# Designing a nanobody against a Clostridiales ATPase

The target is an ATPase from a Clostridiales bacterium, possibly just one domain of it.

Target sequence: MKVRKRNGSIQAFSIDKIRLTLECISDDLNQPLTGSDLSLLTEEIERKVIQTGKSIIDSAEIKKIVVEVLEKLGFKRIAKAYDEFDKSKY

Starting nanobody, numbered sequentially: EVQLVESGGGLVQPGGSLRLSCAASGYTRPIYSRGWYRQAPGKGREFVAAIDFDGDTKYADSVKGRFTISRDNSKNTVYLQMNSLRAEDTAVYYCAARRFTKPRPGYWGQGTQVTVSS

Here is the predicted structure of the unmutated complex.
Amino acid sequence: MKVRKRNGSIQAFSIDKIRLTLECISDDLNQPLTGSDLSLLTEEIERKVIQTGKSIIDSAEIKKIVVEVLEKLGFKRIAKAYDEFDKSKY
Amino acid sequence: EVQLVESGGGLVQPGGSLRLSCAASGYTRPIYSRGWYRQAPGKGREFVAAIDFDGDTKYADSVKGRFTISRDNSKNTVYLQMNSLRAEDTAVYYCAARRFTKPRPGYWGQGTQVTVSS
């Protein structure tokens, strides 16, 4: 499975990049996720990404899945921060 | 306390090259991106280049193809290679760092002067 980034480039899907981003955002909010939380979140996110059935998935769709799973599992502040995280701004 | 220390500025002729360095220390929060801004006399501070935690780079249109940002994570340092320098590149160059949860840089160096003059 591949990911289409906002700049049009295509890369392999990596759940490890999502895990790292969750670690960094939660630490930055001073609300660190436990290893168990991270495993549960990343497993559910990966499952939903695979369930799309797509060979190439847009990064925006992955972002929606991540936010949805975070909200479902009760991590609303981290979900908001992930949703507001905008790589295009400088 | 976070510290960003720039080095490598100086006087150079048009068409020349300089390499800026920014060494960082004291982060208590994860850093999303590090980069460079510049400010010419009488003007506002403008974006030049940035590299994020994934290694993705961005450049202002005015420097694309001439400037290259890179990093050495073992030294906690970012670099700006500036080639084909022009008079309009004359400015104080500031290193900056942006946290994951903030939309703009919250950490700034004190700046290093770059002067391009024939």

Every structure and outcome here is a computer prediction of the interface, with no lab measurement behind it.

## Mutant 1: P30L, D54I and K58M

In the starting binder, CDR1's Pro30 rests against the target's Cys24, Asp27 and Asp28. In CDR2, Asp54 forms salt bridges with the target's Lys17 and Lys87, and Lys58 lies against its Tyr90.

With all three substituted, predicted binding is much weaker. No reliable pose emerges, and the loss cannot be assigned to any one substitution.

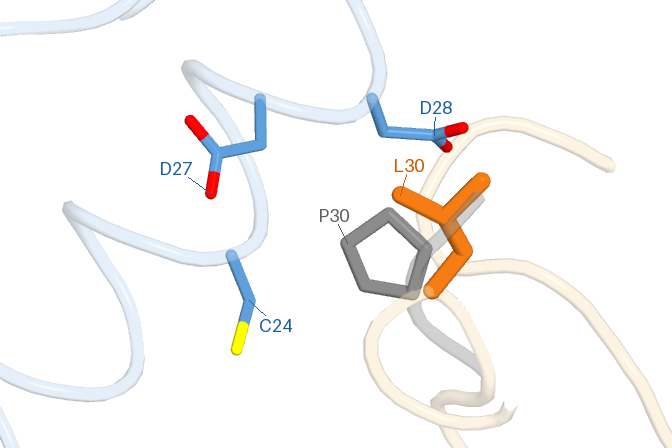
P30L beside Cys24, Asp27 and Asp28, with the old side chain gray, the new one orange and target residues blue. Each close-up shows one of several predicted models, with close polar atoms joined by dashes; the text counts only contacts that most of the models share.

## Mutant 2: F53D

The binder's Phe53, in CDR2, packs against Leu20 on a target helix. Aspartate here is predicted to diminish binding sharply. Its placement is uncertain, but a small, charged group is probably a poor partner for leucine.

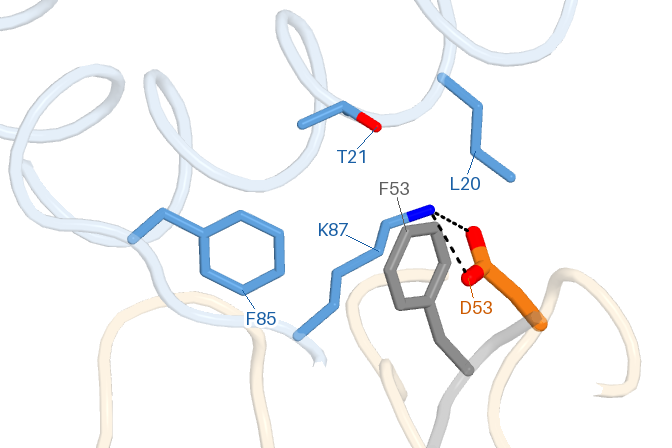
F53D with the target's Leu20, Thr21, Phe85 and Lys87.

## Mutant 3: T101N

Thr101, in the binder's CDR3, hydrogen bonds to the target's Asp28 through both backbone and side chain, and nestles against Asp28 and Leu29.

The asparagine mutant is predicted to bind far more weakly and has no dependable pose. Asparagine can also hydrogen bond, so threonine's compact, branched shape and the position of its hydroxyl may be what matter.

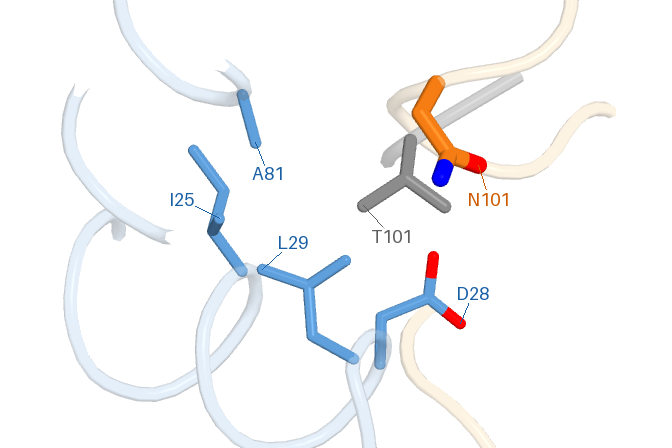
T101N laid onto the earlier pose, near the target's Ile25, Asp28 and Leu29.

## Mutant 4: F53T

Threonine now replaces the binder ring that leans on the target's Leu20. Predicted binding is weaker, and the pose is again unresolved. A short, partly polar side chain presumably covers less of the leucine.

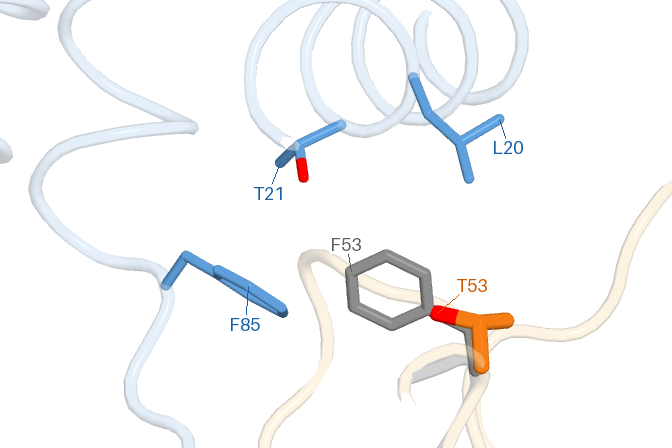
F53T laid onto the earlier pose, near the target's Leu20, Thr21 and Phe85.

## Mutant 5: F53I

Isoleucine offers the target's Leu20 a branched hydrocarbon in place of the binder's Phe53. The mutant is predicted to bind much more weakly, with no trustworthy pose. Hydrophobicity alone seems insufficient, which suggests that the ring's reach or flat face counts.

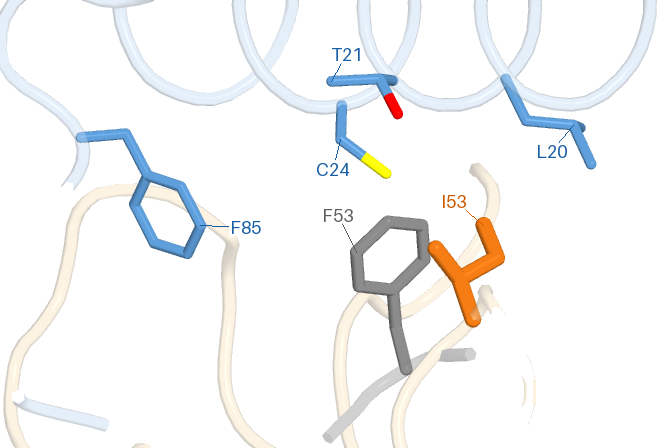
F53I among the target's Leu20, Thr21, Cys24 and Phe85.

## Mutant 6: D54N

This substitution removes the charge from the binder's Asp54, which pairs with the target's Lys17 and Lys87, while keeping its shape. It is predicted to boost binding, and the mutant becomes the incumbent.

Asn54 only grazes Lys17. Elsewhere, the binder's Phe53 reaches the target's Phe85, Tyr32 meets Asp86, and Arg98 hydrogen bonds to the Lys87 backbone. The binder's Arg29 and Lys58 stop packing against Asp28 and Tyr90, respectively. Exposed salt bridges often contribute little, and releasing these may let the loops settle more favorably.

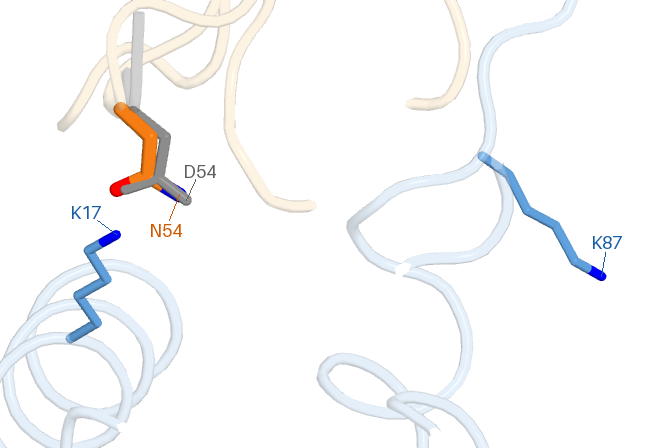
D54N next to the target's Lys17 and Lys87.

## Mutant 7: P30I

In the new incumbent, Pro30 touches the target's Cys24 and Asp28. With isoleucine there, predicted binding is weaker.

Ile30 keeps only the Asp28 contact. The binder's Arg29 trades its hydrogen bond to the Asp28 backbone for a salt bridge with Asp27, and Phe53 leaves the target's Phe85. Proline's compact ring may suit this particular pose better.

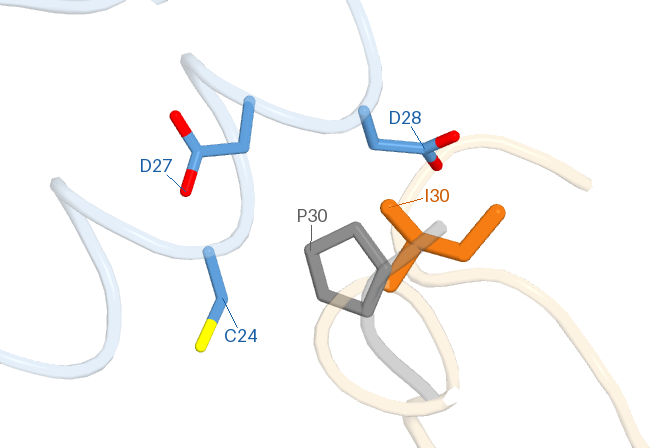
P30I alongside the target's Cys24, Asp27 and Asp28.

## Mutant 8: P30A, F53W and N54D

The incumbent's Pro30 sits on the target's Cys24 and Asp28, Phe53 covers Leu20, Thr21 and Phe85, and Asn54 brushes Lys17. Together, these substitutions are predicted to diminish binding greatly.

The pose shifts. Ala30 scarcely reaches Cys24, Trp53 lies against Ser14, Lys17 and Leu20, and Asp54 pairs with Lys5 and Lys17. CDR2 appears drawn toward the target's N-terminal residues and away from Phe85, though no substitution can be singled out as the cause.

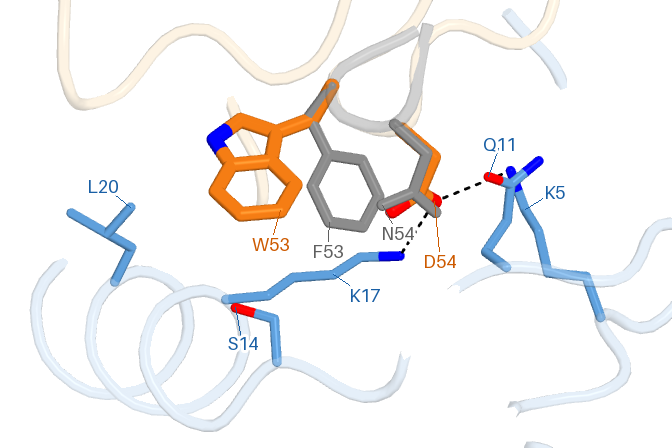
F53W and N54D, with the old binder laid onto the new pose, near the target's Lys5, Gln11, Ser14, Lys17 and Leu20.

## Mutant 9: Y27R

The binder's Tyr27, in CDR1, has no lasting contact with the target. With arginine in its place, predicted binding is far weaker and no convincing pose is found. The contacts do not explain this.

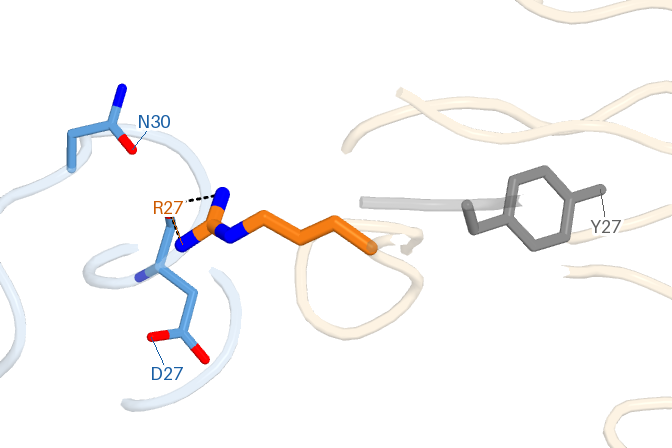
Y27R near the target's Asp27 and Asn30.

## Mutant 10: F53I, F100Y and T101L

The binder's Phe53 spans the target's Leu20, Thr21 and Phe85. In CDR3, Phe100 fits against Cys24, Ile25 and Phe85, while Thr101 grips Asp28 and touches Leu29. This combination is predicted to bind much more weakly.

Ile53 retains only Leu20, and Tyr100 touches Thr21 instead of Cys24. Leu101 keeps the backbone hydrogen bond to Asp28 but has no hydroxyl for the side-chain one. Each could contribute, and F53I alone already fared badly in the starting design.

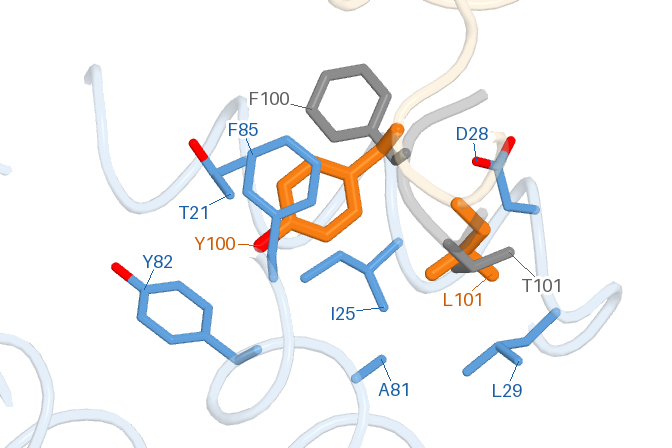
F100Y and T101L with target residues including Thr21, Ile25, Asp28, Leu29 and Phe85.

## Mutant 11: R29Y, F100V and P103W

The binder's Arg29 hydrogen bonds to the target's Asp28 backbone, Phe100 contacts Cys24, Ile25 and Phe85, and CDR3's Pro103 rests on Lys89.

Replacing all three is predicted to diminish binding severely, and the pose is uncertain. Lost charge near the target's aspartates, an underfilled hydrophobic patch or tryptophan's bulk could each be responsible.

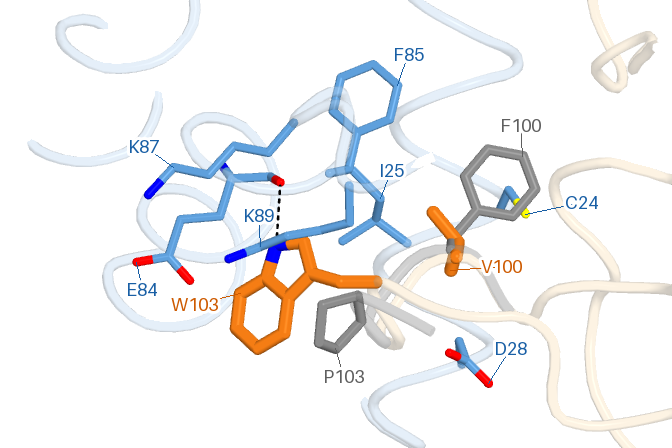
F100V and P103W with target residues including Cys24, Ile25, Phe85 and Lys89.

## Mutant 12: R98I

Arg98, in the binder's CDR3, hydrogen bonds to the backbone of the target's Phe85 and Lys87. Predicted binding is much weaker with isoleucine, and no firm pose results. A hydrocarbon side chain cannot make those bonds, and in this setting apparently nothing compensates.

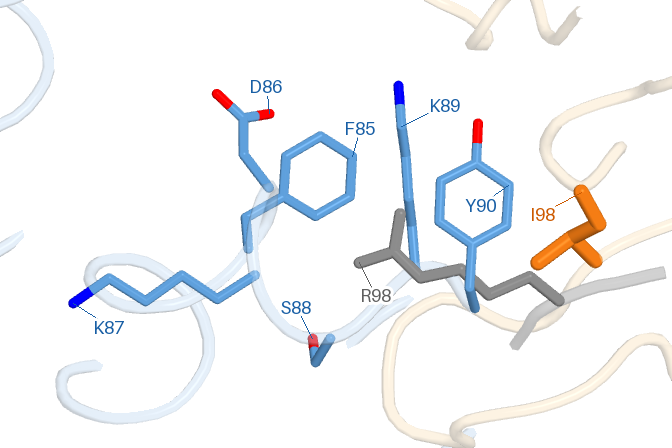
R98I beside the target's stretch from Phe85 to Tyr90.

## Mutant 13: Y32E

The binder's Tyr32, in CDR1, lies against the target's Phe85 and Asp86. The glutamate mutant is predicted to bind more weakly.

Glu32 still touches Phe85 but not Asp86, and the binder's Arg98 loses its bond to the Lys87 backbone. A carboxylate probably sits less comfortably than a ring between a phenylalanine and another acid.

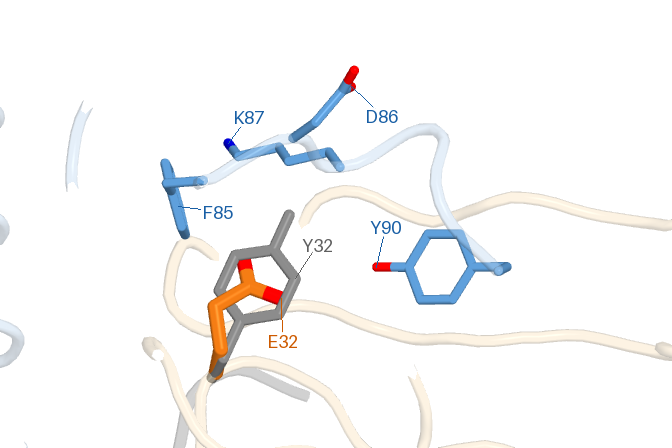
Y32E facing the target's Phe85, Asp86, Lys87 and Tyr90.

## Mutant 14: P30I, R98I and F100I

Three binder residues become isoleucine: Pro30, on the target's Cys24 and Asp28; Arg98, bonded to the Phe85 and Lys87 backbone; and Phe100, against Cys24, Ile25 and Phe85. Predicted binding is stronger, so this mutant replaces the D54N design as the incumbent.

The pose shifts. Ile30 lies on Asp27 and Asp28, and Ile98 packs against Tyr90. Ile100 keeps the old ring's partners, adds Asp28 and hydrogen bonds to Tyr90 through its backbone. The binder's Arg29 now pairs with Asp27, and Phe53 reaches Cys24.

P30I and R98I each set the design back alone, and F100I is never tested alone, so the credit belongs to the combination. The smaller residue at 100 may permit a seating that suits the other two.

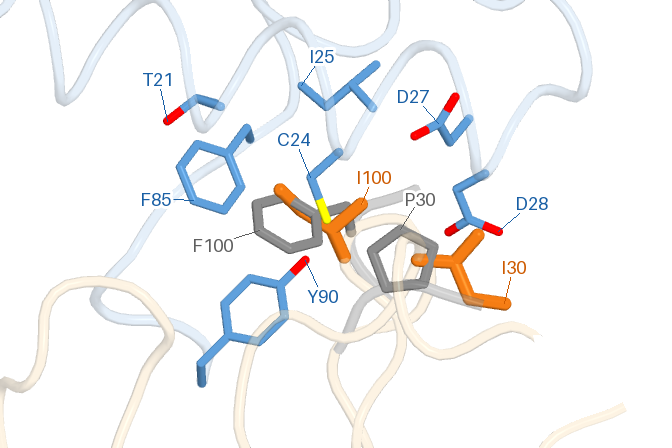
F100I and P30I with target residues including Cys24, Ile25, Asp27, Asp28, Phe85 and Tyr90.

## Mutant 15: Y27R

In the current pose, the binder's Tyr27 makes glancing contact with the target's Asp27. Arginine is predicted to boost binding, and this mutant becomes the incumbent.

Arg27 hydrogen bonds to the Asp27 backbone and to Asn30 in a target loop. The same substitution fared badly in mutant 9, so the shifted pose has plausibly brought these partners within reach.

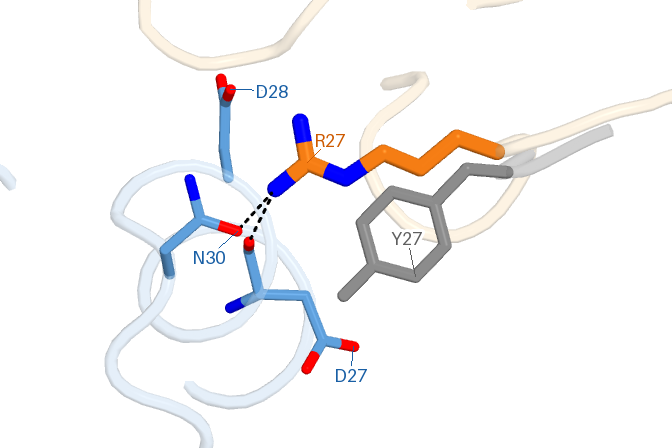
Y27R with the target's Asp27, Asp28 and Asn30.

## Mutant 16: T101K

The incumbent's Thr101 packs against the target's Asp28 and holds it through backbone and side-chain hydrogen bonds. With lysine, predicted binding is weaker.

Lys101 still touches Asp28, but the hydrogen bonds vanish and no salt bridge appears. As with asparagine and leucine, the likely problem is losing threonine's well-placed hydroxyl.

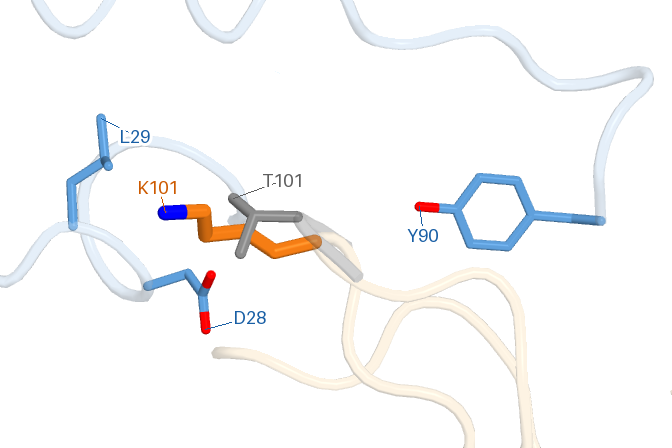
T101K near the target's Asp28, Leu29 and Tyr90.

## What this target wants from a binder

The best design is mutant 15, carrying Y27R, P30I, D54N, R98I and F100I. It is predicted to bind far more tightly than the starting nanobody, with a confidently modelled interface.

Final sequence: EVQLVESGGGLVQPGGSLRLSCAASGRTRIIYSRGWYRQAPGKGREFVAAIDFNGDTKYADSVKGRFTISRDNSKNTVYLQMNSLRAEDTAVYYCAAIRITKPRPGYWGQGTQVTVSS

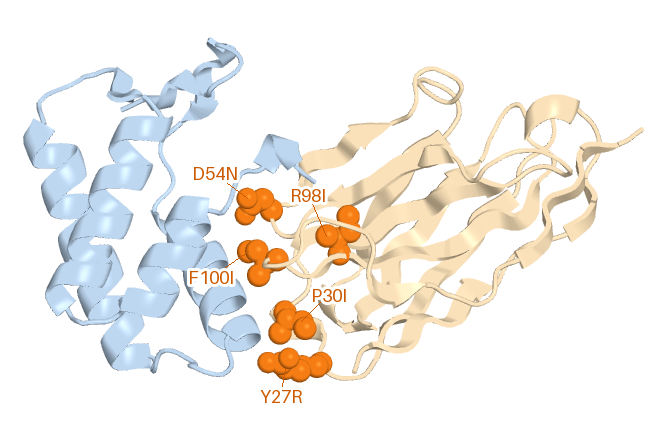
The final complex, with the target pale blue, the binder pale orange and side chains that differ from the start as orange spheres.

The predictions favor hydrophobic cover for the target's Leu20, Cys24, Ile25, Phe85 and Tyr90. The binder supplies it with phenylalanine at 53, tyrosine at 32, and isoleucines at 98 and 100, which arrive together with Ile30 and are best kept as a set.

Around the target's Asp27, Asp28 and Asn30, they favor well-placed hydrogen bond donors and positive charge. The binder's Thr101 bonds to Asp28, Arg29 and Arg99 form salt bridges, and Arg27 helps once the pose has shifted. At binder position 54, neutral asparagine is preferred to aspartate, while Asp52 and Asp56 pair with the target's Lys87.

The predictions argue against replacing the binder's Thr101, shrinking Phe53, or putting an acid at 32 or 53. They also caution against judging a substitution in only one background, since P30I, R98I and Y27R each lose alone in an earlier design yet all belong to the best one.